Scientist: The target is S-adenosylmethionine decarboxylase, with this sequence: MGVVAIKQIEPAQEVWGIASSIDIYDCDPDKIRDADYIKNFVRDLCDLIDMKRFGETQVVHFGEDEKVAGFSMVQLIETSLISAHFANMTNTTYLDVFSCKPYDPEVVKNFAAGYFGGSTTNINVTYRK

The starting nanobody, numbered sequentially rather than by an antibody scheme, is: QVQLQESGGGLVQAGGSLRLSCTVSGRTDFVVLVGWFRQAAGKGREFVAAMILVNGKTYHTDSVKGRFTISKDSAKNTMYLQMNSLKPEDTAVYYCAHTVYLHLSRKAEGYKNWGQGTQVTVSS

Modelled complex:
Amino acid sequence: MGVVAIKQIEPAQEVWGIASSIDIYDCDPDKIRDADYIKNFVRDLCDLIDMKRFGETQVVHFGEDEKVAGFSMVQLIETSLISAHFANMTNTTYLDVFSCKPYDPEVVKNFAAGYFGGSTTNINVTYRK
Amino acid sequence: QVQLQESGGGLVQAGGSLRLSCTVSGRTDFVVLVGWFRQAAGKGREFVAAMILVNGKTYHTDSVKGRFTISKDSAKNTMYLQMNSLKPEDTAVYYCAHTVYLHLSRKAEGYKNWGQGTQVTVSS
Repeated sequence: MGVVAIKQIEPAQEVWGIASSIDIYDCDPDKIRDADYIKNFVRDLCDLIDMKRFGETQVVHFGEDEKVAGFSMVQLIETSLISAHFANMTNTTYLDVFSCKPYDPEVVKNFAAGYFGGSTTNINVTYRK
Repeated sequence: QVQLQESGGGLVQAGGSLRLSCTVSGRTDFVVLVGWFRQAAGKGREFVAAMILVNGKTYHTDSVKGRFTISKDSAKNTMYLQMNSLKPEDTAVYYCAHTVYLHLSRKAEGYKNWGQGTQVTVSS
């Protein structure tokens, strides 16, 4: 048996998928500015929640407007996608995880906060029908 | 801060068994993977086994596969290493440590917050 039983949500009844929007504040500035570290985070997150990546993790720095400058990341997974933006000015990570395969949003939040050294978080979970 | 404490080491005859414990305390919300390493005299720390806490997925080095089993008691924040069919070459100080870096699960340099170690001695 697994460590924690995830409560199954039958897709035909109420929910097709889970989308989590996670804000992580006060991240380590060196970590969120390191493209390879971000790629490793995606690899390890997918391993943690048993999601299969499809294709390369795309990490691109956008920087003309310093108020929002930072890396953006996208990763297709076989059950939907993961994306994020890492804001340089505020050292804030904005992470989105969308999957039709069930996962525990609290596990994702805690893992991402620990990975990027964030002190506080905000999470919003949407159950898609 | 995360603290780890090993226990259960000792002297045992070849073919015998021991169960090691690793109790994790402190800021456990950052503890994702707990690994066991061992260090024989004059050698570096060698990966033995590890477990991802939330899903129970385990890893073992080839030389202990089938003989060592890693398990956990989530209520006690304790990981166990059951060591069966012990051989003299299993003699070492056994350490537990934790990491968030799953891609470094087998590498000592990826781990943080090591325990103090517990001696396992297997006599022939």

Colleague: All structures and outcomes here are computed, and none is confirmed by experiment.

Scientist: The first step is Y101K, in the binder's CDR3. What happens?

Colleague: It is predicted to impair binding severely. The binder's Tyr101 hydrogen-bonds to the target's Tyr37 and rests against both Tyr37 and Tyr115. With lysine, no reliable bound arrangement emerges. A flexible, charged chain is probably a poor substitute for a flat ring against these aromatic residues. The starting design remains the reference, our best design so far.

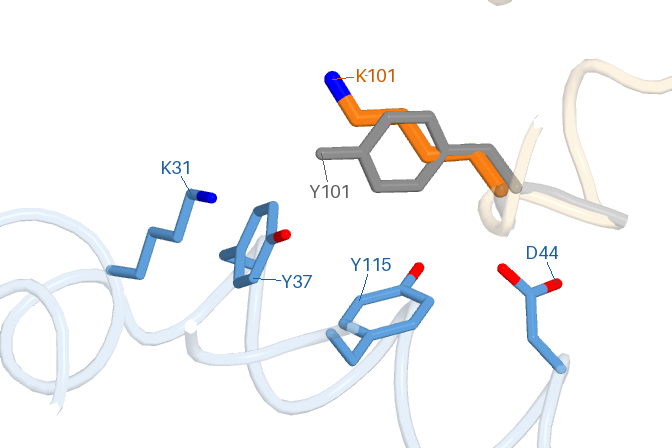
Y101K near the target's Lys31, Tyr37, Asp44 and Tyr115, with the old side chain gray, the new one orange and target residues blue. Here and below, any dashes link polar atoms that lie close in one sampled model; the description keeps to bonds found in a majority of the models.

Scientist: What about V32Q, in CDR1?

Colleague: That change is predicted to impair binding, so valine stays. Both side chains touch the target's Phe111, but glutamine's polar amide may suit that hydrophobic ring less well. Elsewhere, the binder's Leu102 gains contact with Phe111, while its Phe30 leaves the target's Gly114 and its Lys57 loses a salt bridge to the target's Asp47.

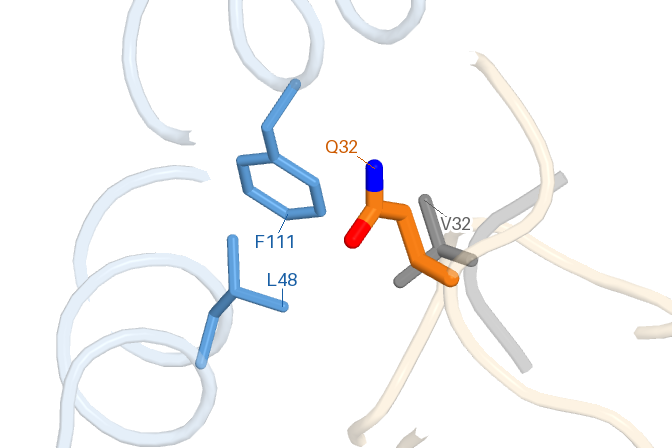
V32Q beside the target's Leu48 and Phe111.

Scientist: And N55R in CDR2, together with G110A in CDR3?

Colleague: The pair is predicted to impair binding greatly, and neither is kept. The binder's Asn55 hydrogen-bonds to the backbone of the target's Leu48, while its Gly110 has no stable contact. The variant cannot be placed with confidence. Arginine might disturb that bond, or alanine might restrict the loop's shape, but this step cannot separate them.

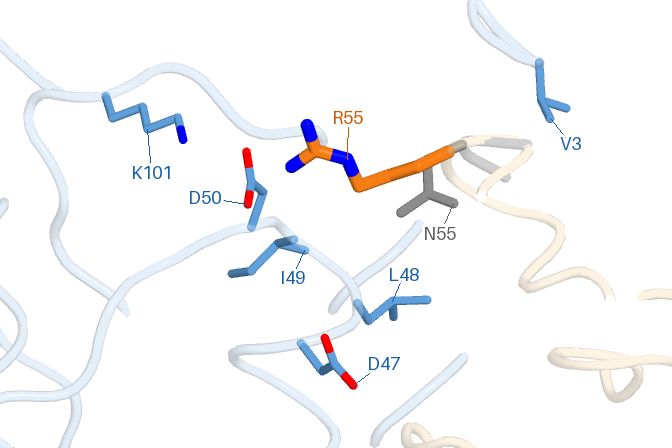
N55R overlaid on the reference pose, near the target's Asp47, Leu48, Ile49 and Asp50.

Scientist: How does D29F, in CDR1, fare?

Colleague: Predicted binding is essentially unchanged, and the reference stands. The binder's Asp29 only grazes the target's Asn110, and phenylalanine finds no lasting partner. A large hydrophobic ring presumably offers little without a surface to cover.

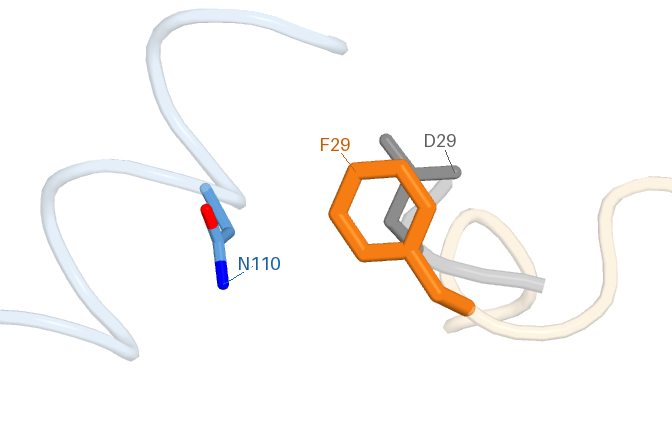
D29F with the target's Asn110.

Scientist: Next come L102F and H103F, neighbors in CDR3.

Colleague: Together they are predicted to impair binding sharply, so both are dropped. The binder's Leu102 lies against the target's helical Asp44, Asp47 and Leu48, and His103 against Asn40, Arg43 and Asp44. Both hydrogen-bond to Asp44 through their backbones, and the histidine side chain adds another bond. Phenylalanine cannot supply that one, and two bulkier rings may crowd the helix, although the complex is too uncertain to tell.

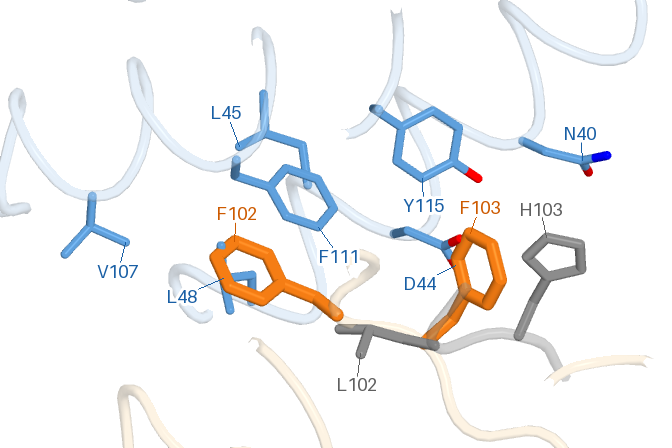
L102F and H103F overlaid on the reference pose, with target residues including Asn40, Asp44, Leu48 and Phe111.

Scientist: What if Y101V is paired with L102Y?

Colleague: This too is predicted to impair binding heavily and is set aside. No dependable pose remains. Valine lacks the reach and hydroxyl that Tyr101 offers the target's Tyr37, and tyrosine may not fit leucine's place against the target's Leu48. Moving the aromatic ring one position along does not appear to preserve its role.

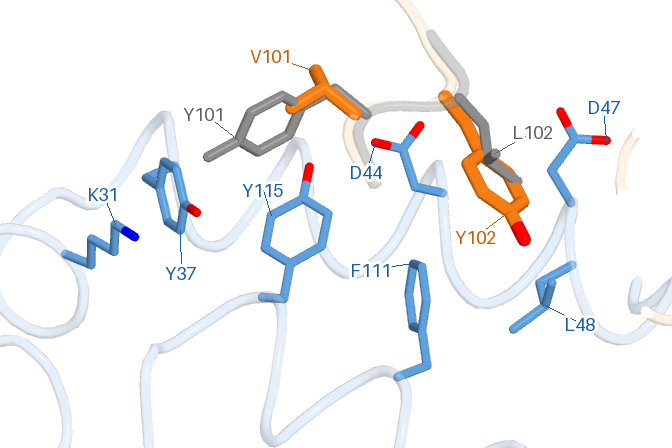
Y101V and L102Y overlaid on the reference pose, near the target's Tyr37, Asp44, Leu48 and Tyr115.

Scientist: And Y101F with L102G?

Colleague: They are predicted to impair binding by a wide margin, leaving the reference in place. Phenylalanine keeps the ring but lacks the hydroxyl for bonding to the target's Tyr37. Glycine removes the side chain covering the target's Leu48 and loosens the backbone. Either could explain why the binder no longer has a clear placement.

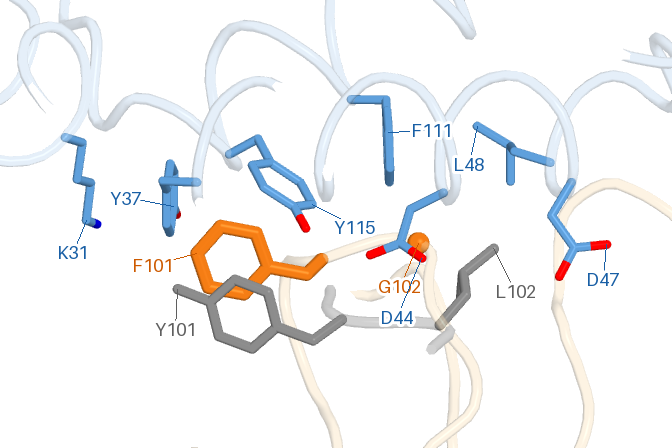
Y101F and L102G overlaid on the reference pose, near the target's Tyr37, Asp47, Leu48 and Tyr115.

Scientist: What comes of I52T in CDR2 plus Y101R?

Colleague: The combination is predicted to impair binding and is not adopted. The binder's Thr52 settles against the target's Leu48, which Ile52 only brushes. Arg101, however, loses the contacts with the target's Tyr37 and only skims Asp44 and Tyr115. That loss plausibly outweighs the gain, though neither change is tested alone.

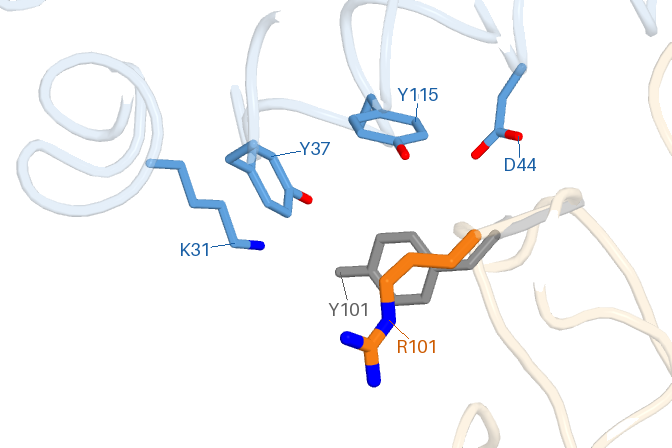
Y101R among the target's Lys31, Tyr37, Asp44 and Tyr115.

Scientist: How about D29G with Y101I?

Colleague: These are predicted to impair binding, so the reference holds. The binder's Gly29 grazes the target's Asn110, as aspartate does. Ile101 still presses against the target's Tyr37 and Tyr115, but without the hydrogen bond, suggesting that hydrophobic contact replaces only part of tyrosine's role. The binder's Val100 also gains the target's Gly114, and its Leu102 trades the target's Asp47 for Phe111.

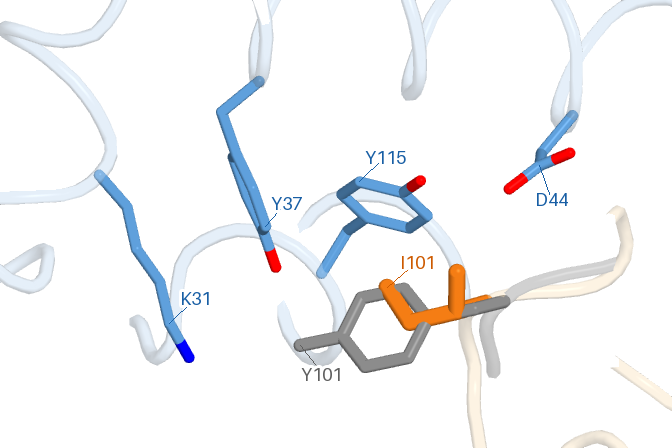
Y101I among the target's Lys31, Tyr37, Asp44 and Tyr115.

Scientist: And Y101M combined with L102N?

Colleague: That step is predicted to impair binding drastically and is discarded. It yields no trustworthy complex. Methionine is hydrophobic but has neither ring nor hydroxyl for the target's Tyr37, and asparagine puts a polar group where leucine meets the target's Leu48. Both may contribute.

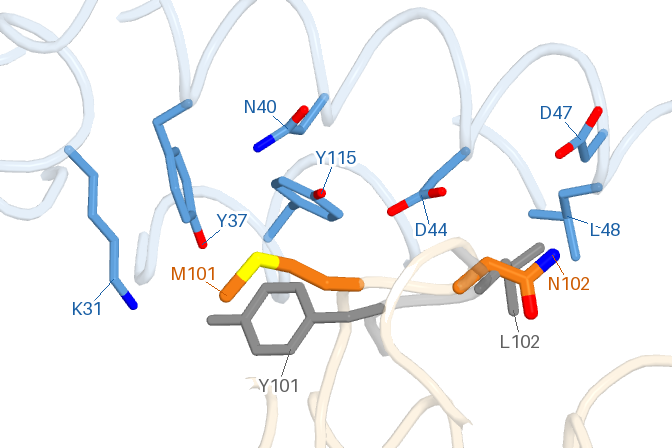
Y101M and L102N with target residues including Tyr37, Asp44, Leu48 and Tyr115.

Scientist: Suppose both become phenylalanine, Y101F and L102F.

Colleague: Again the changes are predicted to impair binding severely, and both are left behind. The pose is unresolved, so hydrophobic rings alone seem insufficient. The missing bond to the target's Tyr37 could matter, as could extra bulk beside its Asp44 and Leu48. Y101F never appears alone, so the hydroxyl's own worth stays uncertain.

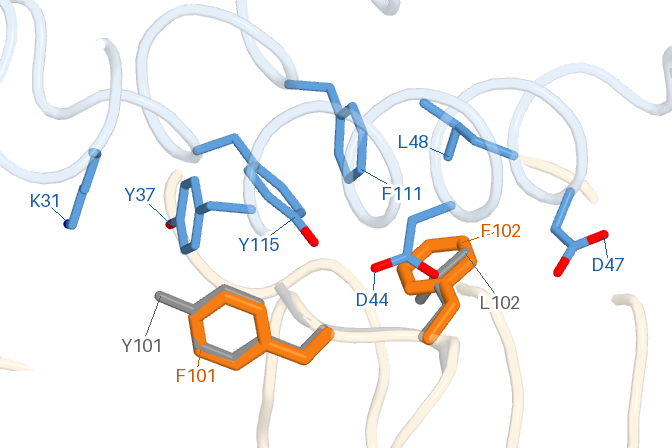
Y101F and L102F near the target's Tyr37, Asp44, Leu48 and Tyr115.

Scientist: What do F30N in CDR1 and Y101G do?

Colleague: They are predicted to impair binding greatly, and we still have the starting design. Two binder rings disappear: Phe30, which lies on the target's Gly114, and Tyr101, which meets its Tyr37 and Tyr115. No convincing pose survives. The earlier results make the loss of Tyr101 the likelier cause, without clearing F30N.

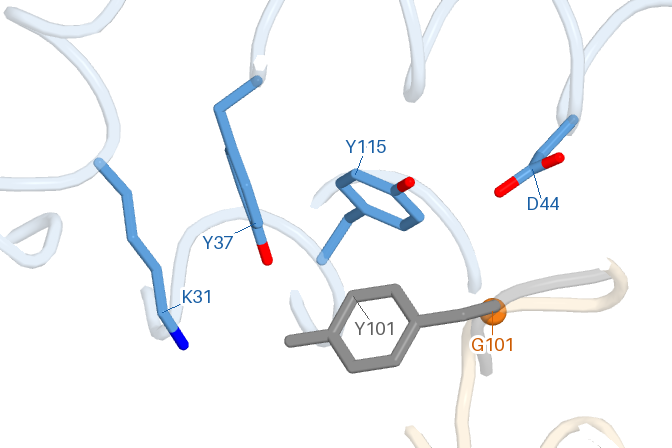
Y101G near the target's Lys31, Tyr37, Asp44 and Tyr115.

Scientist: Then there is V100E, in CDR3.

Colleague: It is predicted to improve binding and becomes the new reference. The binder's Val100 touches the target's Phe111 and Tyr115, whereas glutamate keeps only Tyr115. The binder's Lys112 also comes close to the target's Lys31, a pairing of like charges that would normally be unfavorable. These contacts do not explain the gain.

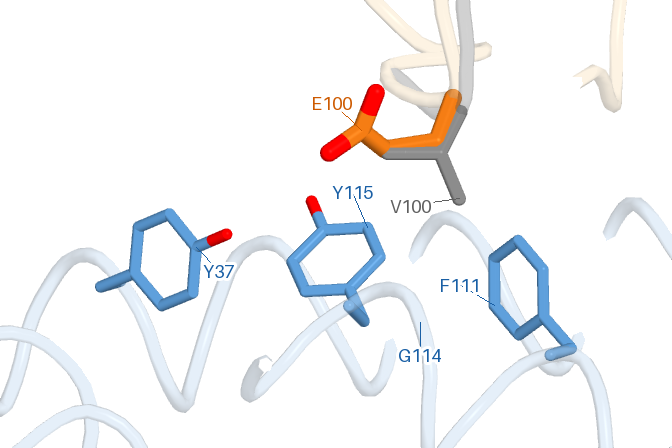
V100E with the target's Tyr37, Phe111, Gly114 and Tyr115.

Scientist: On that background, what about T28V in CDR1 with N55R?

Colleague: The pair is predicted to improve binding, and both join the reference. The binder's position 28 has no steady contact before or after. Arg55 gives up asparagine's bond to the backbone of the target's Leu48 for one to the backbone of Asp47. It also forms salt bridges with Asp47 and Asp50, lying against the latter in a target loop. The pose shifts, with the binder's Val54 gaining contact with the target's Leu48 and its Phe30 leaving the target's Gly114.

Scientist: How does that square with the earlier N55R step?

Colleague: A long, positive side chain between two acids is a plausible source of the gain, but arginine is never tested alone. The earlier variant carries G110A and lacks V100E and T28V, so the benefit may depend on context.

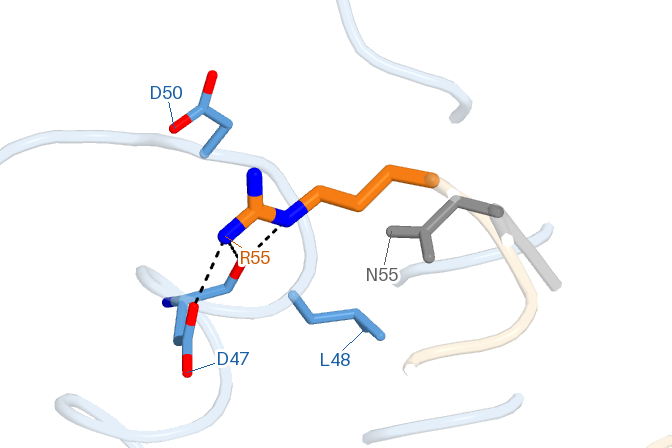
N55R with the target's Asp47, Leu48 and Asp50.

Scientist: What does Y101K do in this reference?

Colleague: It is predicted to impair binding just as it does in the starting design, and severely, so tyrosine stays. The binder again lacks a credible placement. Even with the added salt bridges, the interface seems to depend on Tyr101 meeting the target's Tyr37 and Tyr115.

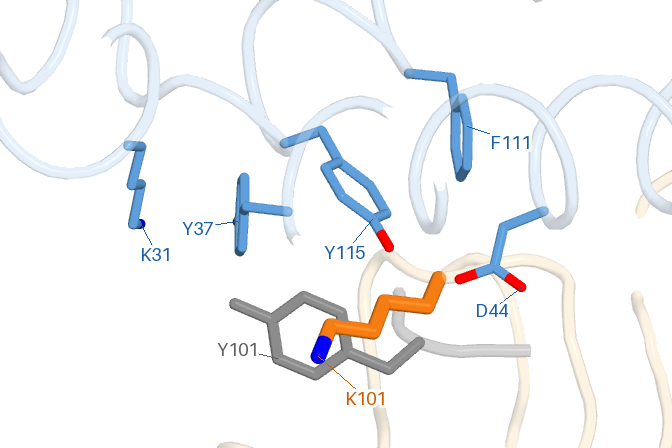
Y101K overlaid on the reference pose, near the target's Lys31, Tyr37, Phe111 and Tyr115.

Scientist: And K57R with Y59L, both in CDR2?

Colleague: Those are predicted to impair binding sharply and are not retained. In the reference, the binder's Lys57 forms a salt bridge with the target's Asp47, and its Tyr59 hydrogen-bonds to the same residue. Arginine keeps the charge with a different shape, while leucine's side chain cannot hydrogen-bond. Disrupting this polar cluster may be why the pose becomes uncertain, but either change could be responsible.

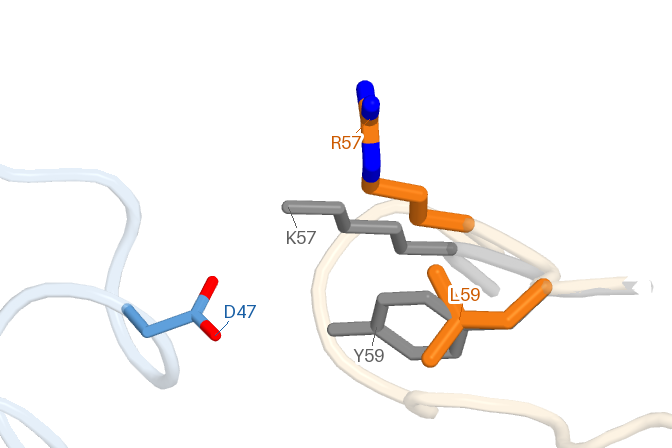
K57R and Y59L overlaid on the reference pose, beside the target's Asp47.

Scientist: What about F30L in CDR1 with S105Y in CDR3?

Colleague: Together they are predicted to improve binding, and both are carried forward. By now the binder's Phe30 only brushes the target's Asn110, and Leu30 has no persistent contact. Neither serine nor tyrosine at binder position 105 engages the target steadily. An effect on loop shape is possible, but the contacts leave the gain unexplained.

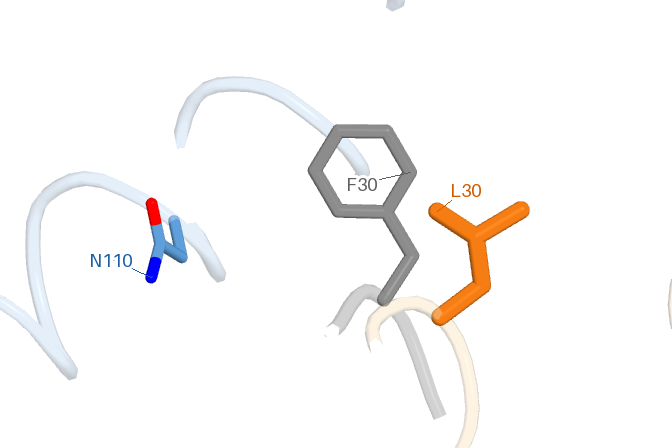
F30L with the target's Asn110.

Scientist: Which design is best overall?

Colleague: The one carrying T28V, F30L, N55R, V100E and S105Y. It is predicted to bind far better than the start, with a confidently modelled interface. Its sequence is: QVQLQESGGGLVQAGGSLRLSCTVSGRVDLVVLVGWFRQAAGKGREFVAAMILVRGKTYHTDSVKGRFTISKDSAKNTMYLQMNSLKPEDTAVYYCAHTEYLHLYRKAEGYKNWGQGTQVTVSS

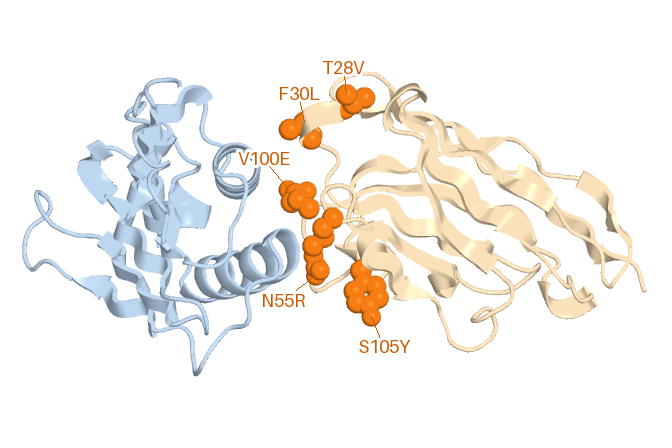
The whole final complex, with the target pale blue, the binder pale orange and side chains that differ from the start as orange spheres.

Scientist: So what does this target want from a binder?

Colleague: The predictions favor a CDR3 fitted closely to the target's helices. That means tyrosine at binder position 101 for the target's Tyr37 and Tyr115, leucine at 102 against its Leu48, and histidine at 103 hydrogen-bonding to its Asp44. The evidence is firmest for Tyr101, since the other two change only in pairs.

They also favor positive charges and hydrogen-bond donors in CDR2, with the binder's Arg55, Lys57 and Tyr59 around the target's Asp47, and Arg55 reaching Asp50. Small hydrophobic residues complete the interface, the binder's Val32 on the target's Phe111 and its Val54 on Leu48 and Val107. Glutamate is preferred over valine at binder position 100, for unclear reasons.

The things to avoid, on these predictions, are replacing Tyr101, putting a polar residue like glutamine at 32, reshaping Leu102 and His103, and disturbing the Lys57 and Tyr59 pair.